Q: The target is a bacterial polymerase nucleotidyl transferase domain-containing protein: MIDIEALKPQIVEKLKPLNPKRIILFGSYAYGTPSEESDLDLCIITESAGTKIEKKSKIRNALKDIVIAKDILVENEEYYLSHSDENWINTALYDARHKGKVLYEQK

The starting nanobody, numbered sequentially along its chain, is: QVQLQESGGGLVQAGGSLRLSCAASGNTFGIKYMGWYRQAPGKERELVAGILRGGSTNYADSVKGRFTISRDNAKNTVYLQMNSLKPEDTAVYYCAVSLSRYVYRVDDLEYWGQGTQVTVSS

Co-folded model of the target and the binder:
């Protein structure tokens, strides 16, 4: 069984060089009952340049030594805030914002 | 990198059937969502059908009951069975995939095929 508490600081350490604004854990490892088949659901808020594909590729590469299936969301802060209010119930961004655990936030 | 190749398009009479296929190659391990989208001249690209790795599907209202999406996870291939075709179904059909199951809009799709033309004559 995956020890999520041991993984949290590793996730932060591996992603900080990418200069994220926020790293949010959501899904079953944050507020559900994870199984051995559960994805590690992460939402990365970043102002980095590049396409969404490029940003996701860098994040996946940074986390490749953490051997678990991953589901990665990447958005800038403006989109995250505007698409995670009460008009967006039942979306991943809403769940990340309102039920997720913030692992890291840049000041 | 994922590459997508569509096939199966063509010209068909109204009421007829076509089966589209899309094979994914390259780094396909993480593909969680595969979908079919279409674009008619002068219109925006729109969802036709999507399927998650676990088999859950969704369809545009305009194709429900006529189209069926399916996938073969071992071959990394998605199919679209199109029955009871109408002239309004004429469009370029695109295969698209995401490495996330959270697909809500077109820019959530990470890789796109080149498209295959479907033309339905009356």

A: Every structure and binding outcome here is a computed prediction, not a measurement.

Q: What do Leu99Asp and Glu110Asp do in the binder's CDR3 loop?

A: Leu99 rests against target Arg60, while Glu110 forms a salt bridge with that arginine and touches target Ile53. Predicted binding is stronger with the edits, so this design becomes the incumbent. Asp99 now pairs with target Lys56 and Arg60, and Asp110 pairs with Lys56 while staying against Ile53. Binder Tyr111 also reaches Ile53, though binder Arg105 and Asp107 lose salt bridges. Added negative charge probably suits this basic patch, but neither edit can be credited alone.

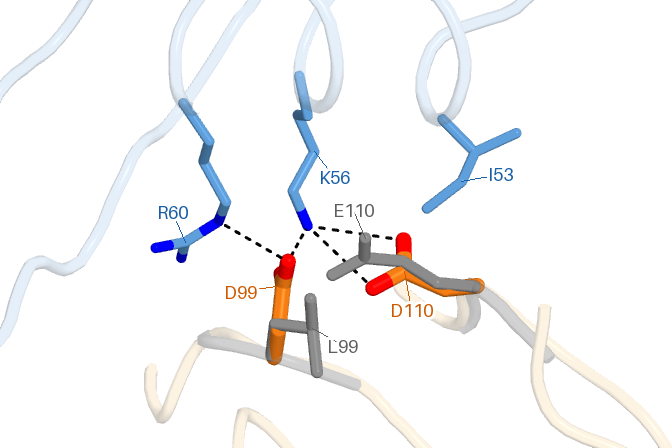
Leu99Asp and Glu110Asp, old side chains gray and new ones orange, with target Ile53, Lys56 and Arg60 in blue. Each close-up shows one of several predicted models, with close polar atoms joined by dashes; some don't hold up in repeat predictions, and the text doesn't count them.

Q: With those carried forward, what about Arg101Lys, Tyr104Leu and Asp110Glu, also in CDR3?

A: Arg101 forms salt bridges with target Asp39, Asp41 and Asp71. Tyr104 touches target Thr91 and Ala92, hydrogen bonding to the latter's backbone, and Asp110 meets target Ile53 and Lys56. This design comes out behind in the prediction. Lys101 keeps the Asp39 bridge but not the others, Leu104 trades the tyrosine's contacts for target Leu93, and Glu110 keeps the same partners. Losing the tyrosine's hydrogen bond may contribute.

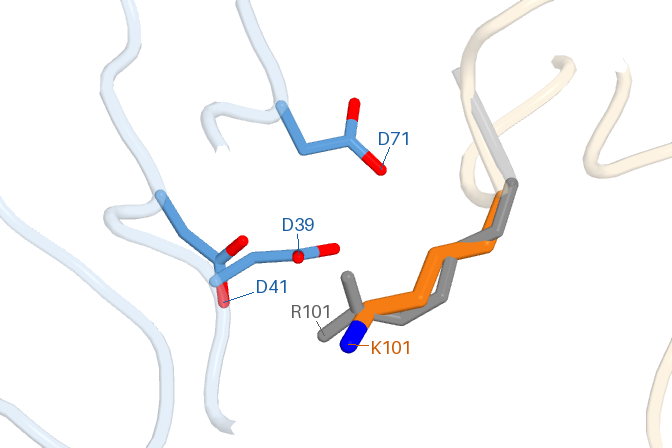
Arg101Lys beside target Asp39, Asp41 and Asp71.

Q: How do Arg101Tyr, Tyr102Arg and Asp110Lys fare?

A: Tyr102, in CDR3, nestles among target Phe26, Asp41, Asp71, Leu73 and Ala92 and hydrogen bonds to Asp41. Arg101 faces the target's aspartates, and Asp110 its Lys56. The design is far inferior by the score. It has no reliable placement, so its contacts are unknown. Plausibly, arginine fits the partly hydrophobic pocket poorly, and Lys110 is repelled by target Lys56.

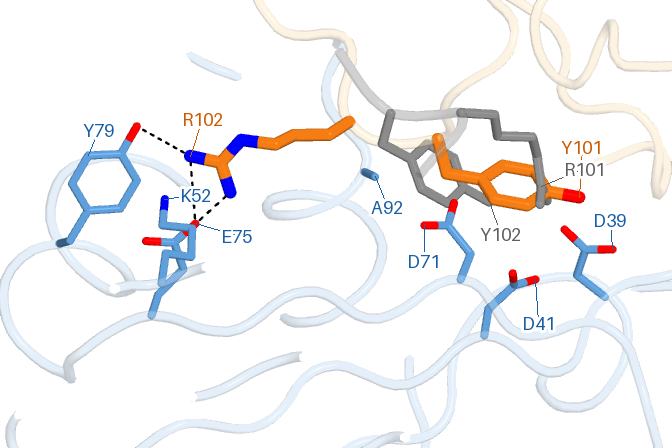
Tyr102Arg and Arg101Tyr, with target residues including Asp39, Asp41, Asp71 and Ala92.

Q: And Ser100Leu with Arg101Leu?

A: Both CDR3 residues hydrogen bond to target Asp71, Arg101 through its backbone in addition to its salt bridges. Predicted binding is much weaker, and the binder's position is uncertain. Leucine side chains offer neither hydrogen bonds nor charge, which probably leaves the target's acidic cluster short of partners.

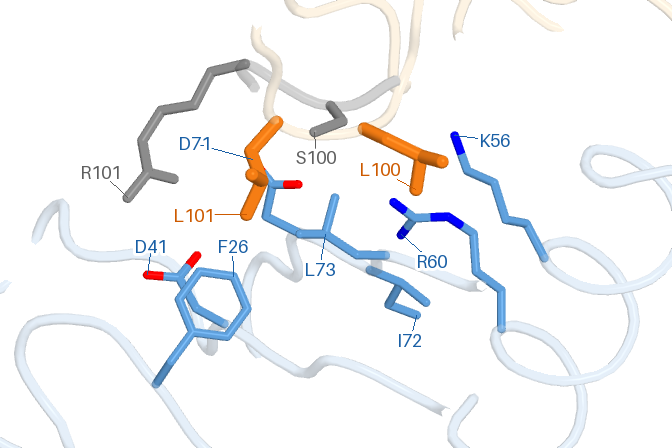
Ser100Leu and Arg101Leu laid onto the incumbent's pose, near target Asp41, Asp71 and Ile72.

Q: What happens with Lys32Asn, Ser100Arg and Tyr102Lys?

A: Lys32, in CDR1, pairs with target Asp39 and hydrogen bonds to the backbone of target Lys70, though it lies near the like-charged Arg60. Ser100 bonds to target Asp71, and Tyr102 fills its pocket. Together the edits are predicted to destabilize the complex greatly. No dependable contacts emerge, but long cationic side chains may be poor substitutes for a small hydroxyl and a flat ring.

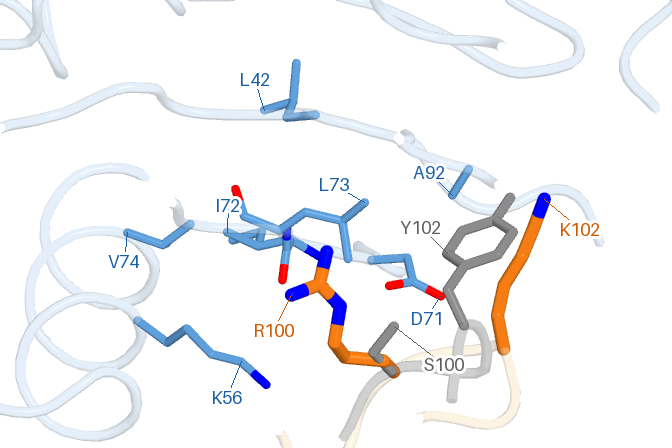
Tyr102Lys and Ser100Arg laid onto the incumbent's pose, near target Lys56, Asp71, Leu73 and Ala92.

Q: What about Ser100Thr, Tyr102Met and Tyr104Asn?

A: The original residues hydrogen bond to target Asp71, Asp41 and the Ala92 backbone, respectively. This design falls far behind in the prediction, with no settled binding mode. Threonine retains a hydroxyl, so removing both aromatic rings seems the likelier cause, although its extra methyl group could matter too.

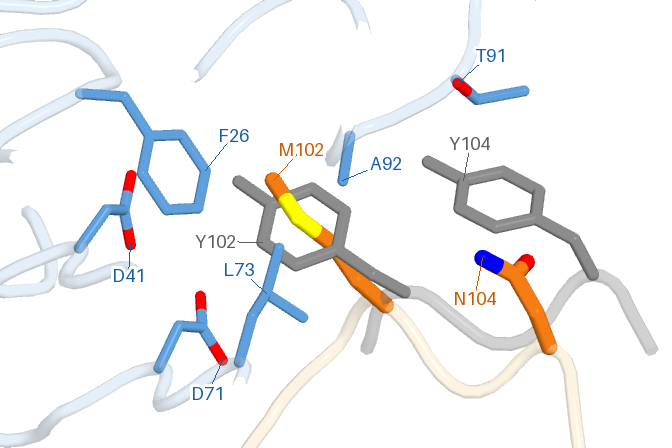
Tyr102Met and Tyr104Asn, with target residues including Phe26, Asp41, Thr91 and Ala92.

Q: Where do Arg101His, Tyr102Ile and Tyr104Asn lead?

A: Arg101 engages the target's aspartates, Tyr102 the pocket by target Phe26, and Tyr104 target Thr91 and Ala92. Predicted binding is far weaker, and the geometry is too uncertain to read. Histidine is mostly neutral, and neither isoleucine nor asparagine has tyrosine's reach, so both charge pairing and packing may suffer.

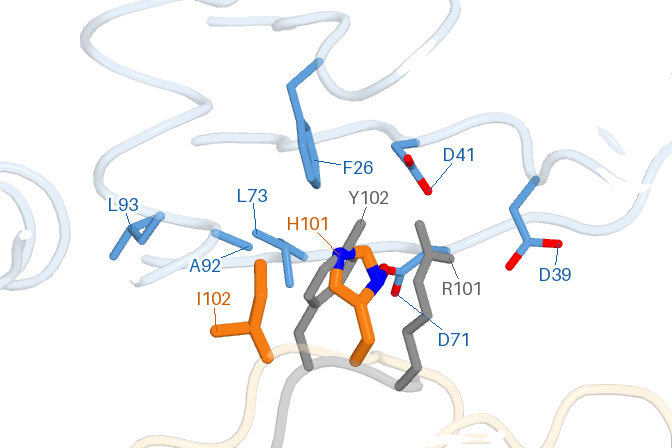
Tyr102Ile and Arg101His near target Phe26, Asp39, Asp41 and Asp71.

Q: Suppose the edits are Asp99Ala, Tyr102His and Tyr111His?

A: Asp99 bridges target Lys56 and Arg60, Tyr102 bonds to target Asp41, and Tyr111, late in CDR3, leans on target Ile53. By the score, the result is greatly inferior, and it lacks a trustworthy pose. Alanine cannot form salt bridges, and the smaller, more polar histidines probably pack less well than the tyrosines.

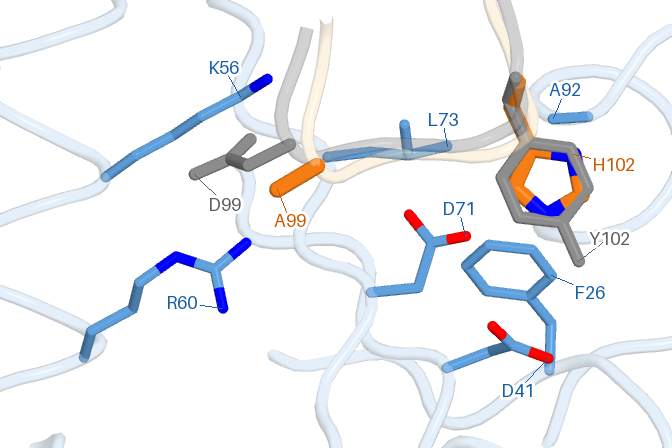
Tyr102His and Asp99Ala near target Phe26, Asp41, Lys56 and Arg60.

Q: What comes of Lys32Leu, Ser100Leu and Arg105Lys?

A: Lys32 and Ser100 make polar contacts with target Asp39, Lys70 and Asp71. Arg105, in CDR3, hydrogen bonds to target Tyr79 and His83 and lies against Trp88. The combination is predicted to destabilize the complex severely. Its new contacts cannot be assigned, but placing hydrophobic leucines beside the target's carboxylates is a plausible cost.

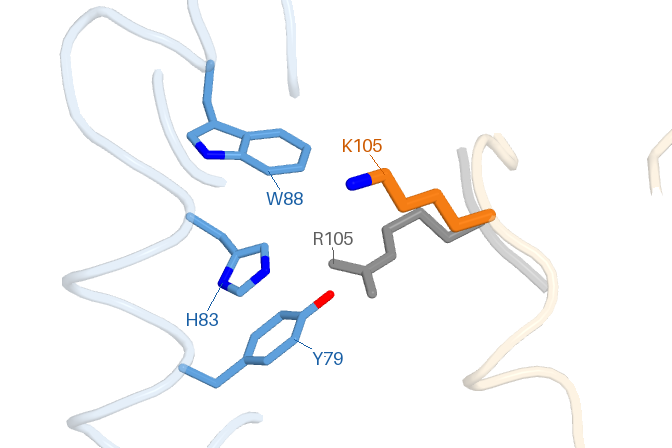
Arg105Lys laid onto the incumbent's pose, with target Tyr79, His83 and Trp88.

Q: And Arg101Gly, Tyr104Phe and Asp110Glu?

A: Arg101 pairs with the target's acidic cluster, Tyr104 bonds to its Ala92 backbone, and Asp110 pairs with its Lys56. The prediction puts this design far behind and cannot place it with confidence. Glycine removes a charge and may loosen the loop, while phenylalanine lacks tyrosine's hydroxyl.

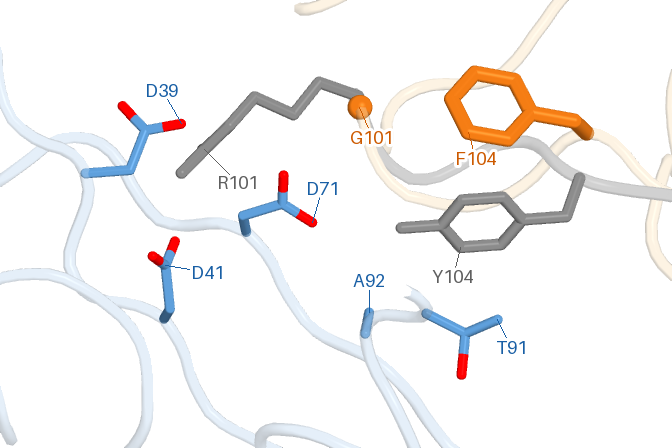
Arg101Gly and Tyr104Phe with target Asp39, Asp41, Asp71, Thr91 and Ala92.

Q: How about Arg101Lys, Arg105Ile and Val106Ala?

A: Arg101 bridges the target's aspartates, and Arg105 meets target Tyr79, His83 and Trp88. Its CDR3 neighbor Val106 has no lasting target contact. This design comes out ahead in the prediction and becomes the incumbent. Lys101 keeps the backbone hydrogen bond to target Asp71 without the salt bridges, so arginine appears dispensable there. Ile105 retains only the Trp88 contact, and binder Asp107 gains a backbone hydrogen bond to target Lys52. A hydrophobic side chain may suit the tryptophan, or the loop may sit better, but the contacts do not fully explain the gain.

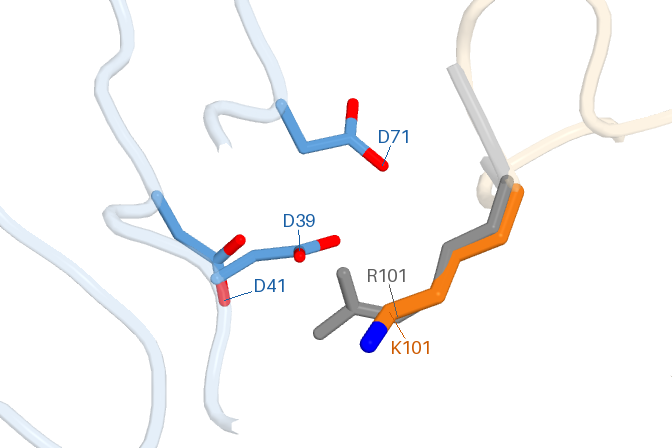
Arg101Lys with target Asp39, Asp41 and Asp71.

Q: From that incumbent, what do Asp99Tyr and Tyr102Leu do?

A: Asp99 still pairs with target Lys56 and Arg60, and Tyr102 still sits by target Phe26 and Asp41. Predicted binding becomes much weaker, with no clear docking arrangement. The likely costs are the lost negative charge at binder position 99 and the lost ring and hydroxyl at 102.

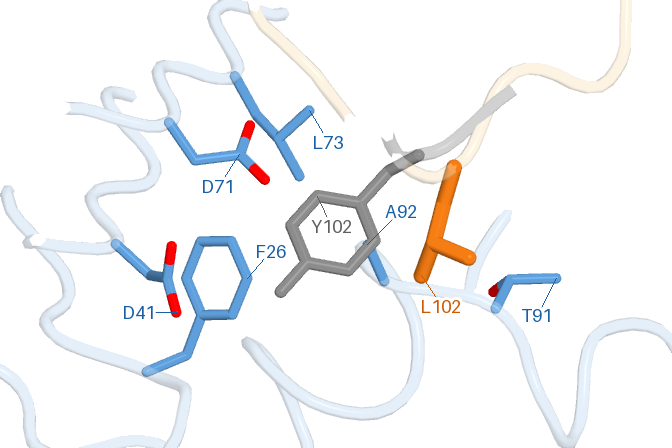
Tyr102Leu near target Phe26, Asp41, Leu73 and Ala92.

Q: What if Tyr102Leu comes with Tyr104Asn?

A: These tyrosines cover target residues including Phe26, Leu73, Thr91 and Ala92, and both make hydrogen bonds. The design is far inferior by the score, and its placement is unreliable. Binder Asp99 is intact here, which suggests that its charge cannot make up for losing both rings.

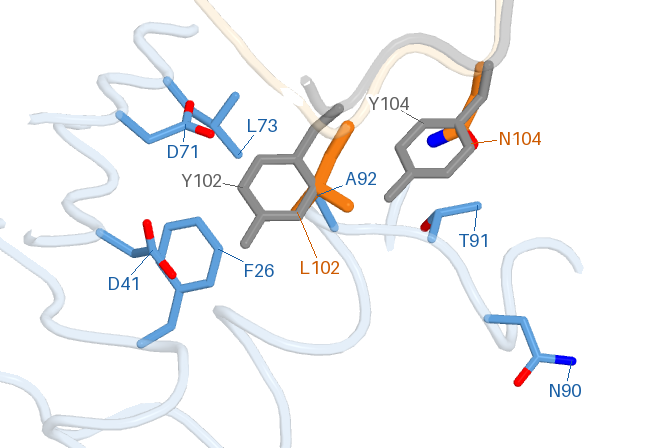
Tyr102Leu and Tyr104Asn near target Phe26, Leu73, Asn90, Thr91 and Ala92.

Q: What follows from Lys101Arg, Tyr102Glu and Tyr111Ile?

A: The Lys101 backbone bonds to target Asp71, Tyr102 occupies the adjoining pocket, and Tyr111 touches target Ile53. These edits are predicted to destabilize the complex sharply, leaving no credible pose. Earlier incumbents accommodate Arg101, so suspicion falls more on Glu102, which would bring negative charge toward target Asp41 and Asp71. Ile111 may also contribute.

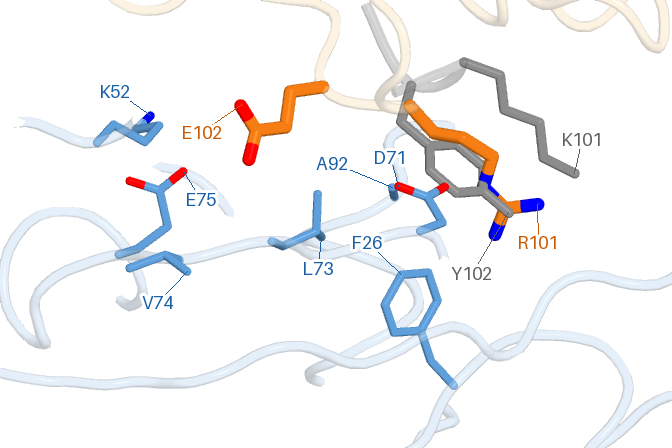
Tyr102Glu and Lys101Arg near target Phe26, Lys52, Asp71 and Leu73.

Q: How do Thr28Ile, Phe29Ser and Leu109Val fare?

A: Thr28 and Phe29 lie in CDR1 and Leu109 in CDR3, and none touches the target consistently. The design is superior by the score and takes over as the incumbent. The new residues make no persistent target contacts either, so the interface does not explain this result. An effect on loop shape is possible.

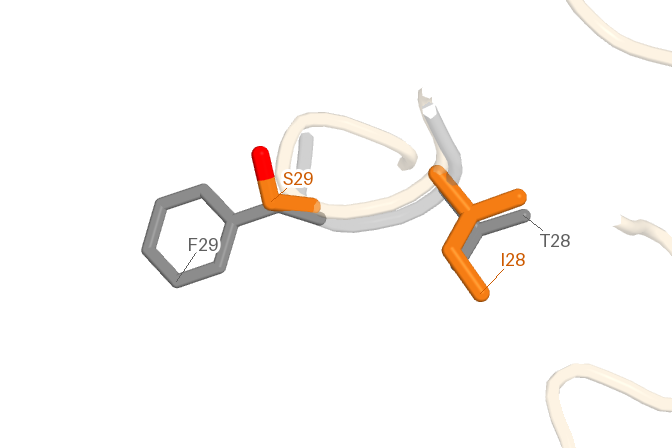
Thr28Ile and Phe29Ser, with no target residue near enough to draw.

Q: With those retained, what about Asp99Ile and Tyr102Glu?

A: Asp99 bridges target Lys56 and Arg60, and Tyr102 fills the pocket bordered by target Asp41 and Asp71. This design comes out far behind in the prediction, its position unresolved. Isoleucine cannot pair with the basic patch, and glutamate is probably repelled by the aspartates.

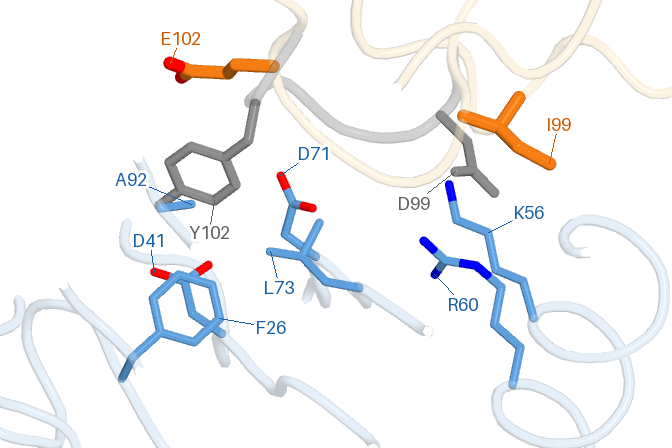
Tyr102Glu and Asp99Ile laid onto the incumbent's pose, near target Asp41, Lys56, Arg60 and Asp71.

Q: And Tyr104Glu with Ile105Leu?

A: Tyr104 touches target Thr91 and bonds to the Ala92 backbone, while Ile105 rests on target Trp88. Predicted binding is weaker, so the incumbent stays. The new residues preserve those contacts, but binder Asp107 loses a hydrogen bond to target Tyr79. That loss may reflect a poorer loop fit.

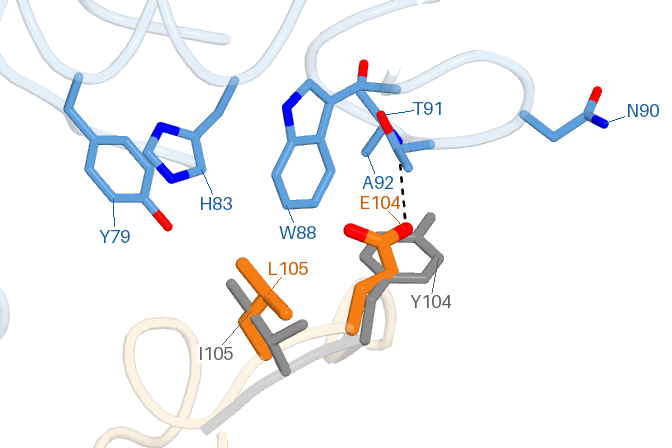
Tyr104Glu and Ile105Leu near target Tyr79, Trp88, Thr91 and Ala92.

Q: Which design is best overall?

A: The incumbent carrying Thr28Ile, Phe29Ser, Leu99Asp, Arg101Lys, Arg105Ile, Val106Ala, Leu109Val and Glu110Asp. Its predicted binding is far stronger than the starting nanobody's, and its interface is modelled with confidence. Its sequence is: QVQLQESGGGLVQAGGSLRLSCAASGNISGIKYMGWYRQAPGKERELVAGILRGGSTNYADSVKGRFTISRDNAKNTVYLQMNSLKPEDTAVYYCAVSDSKYVYIADDVDYWGQGTQVTVSS

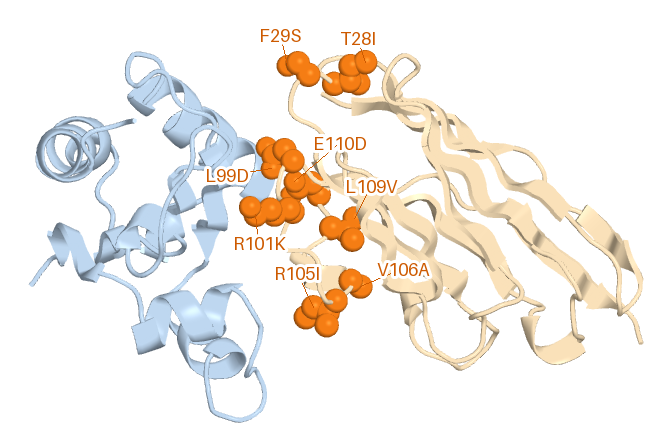
The whole final complex, target pale blue and binder pale orange, with side chains that differ from the start as orange spheres.

Q: What does this target want from a binder?

A: The predictions favor a CDR3 built around Tyr102, with its ring against target Phe26, Leu73 and Ala92 and a hydrogen bond to Asp41. Every design replacing it falls far behind, though always alongside other edits. They favor aspartates at binder positions 99 and 110, facing the target's Lys56 and Arg60 patch. Around target Asp39 and Asp71, they favor binder Lys32, a small polar Ser100, and lysine or arginine at 101. Binder Tyr104, Ile105, Asp107 and Tyr111 extend the interface to target Ala92, Trp88, Tyr79 and Ile53, respectively.

Since no edit appears alone, the warnings are inferences: avoid losing the interface tyrosines, adding bulk at 100, removing the charge at 99 or 101, or placing like charges opposite either charged patch.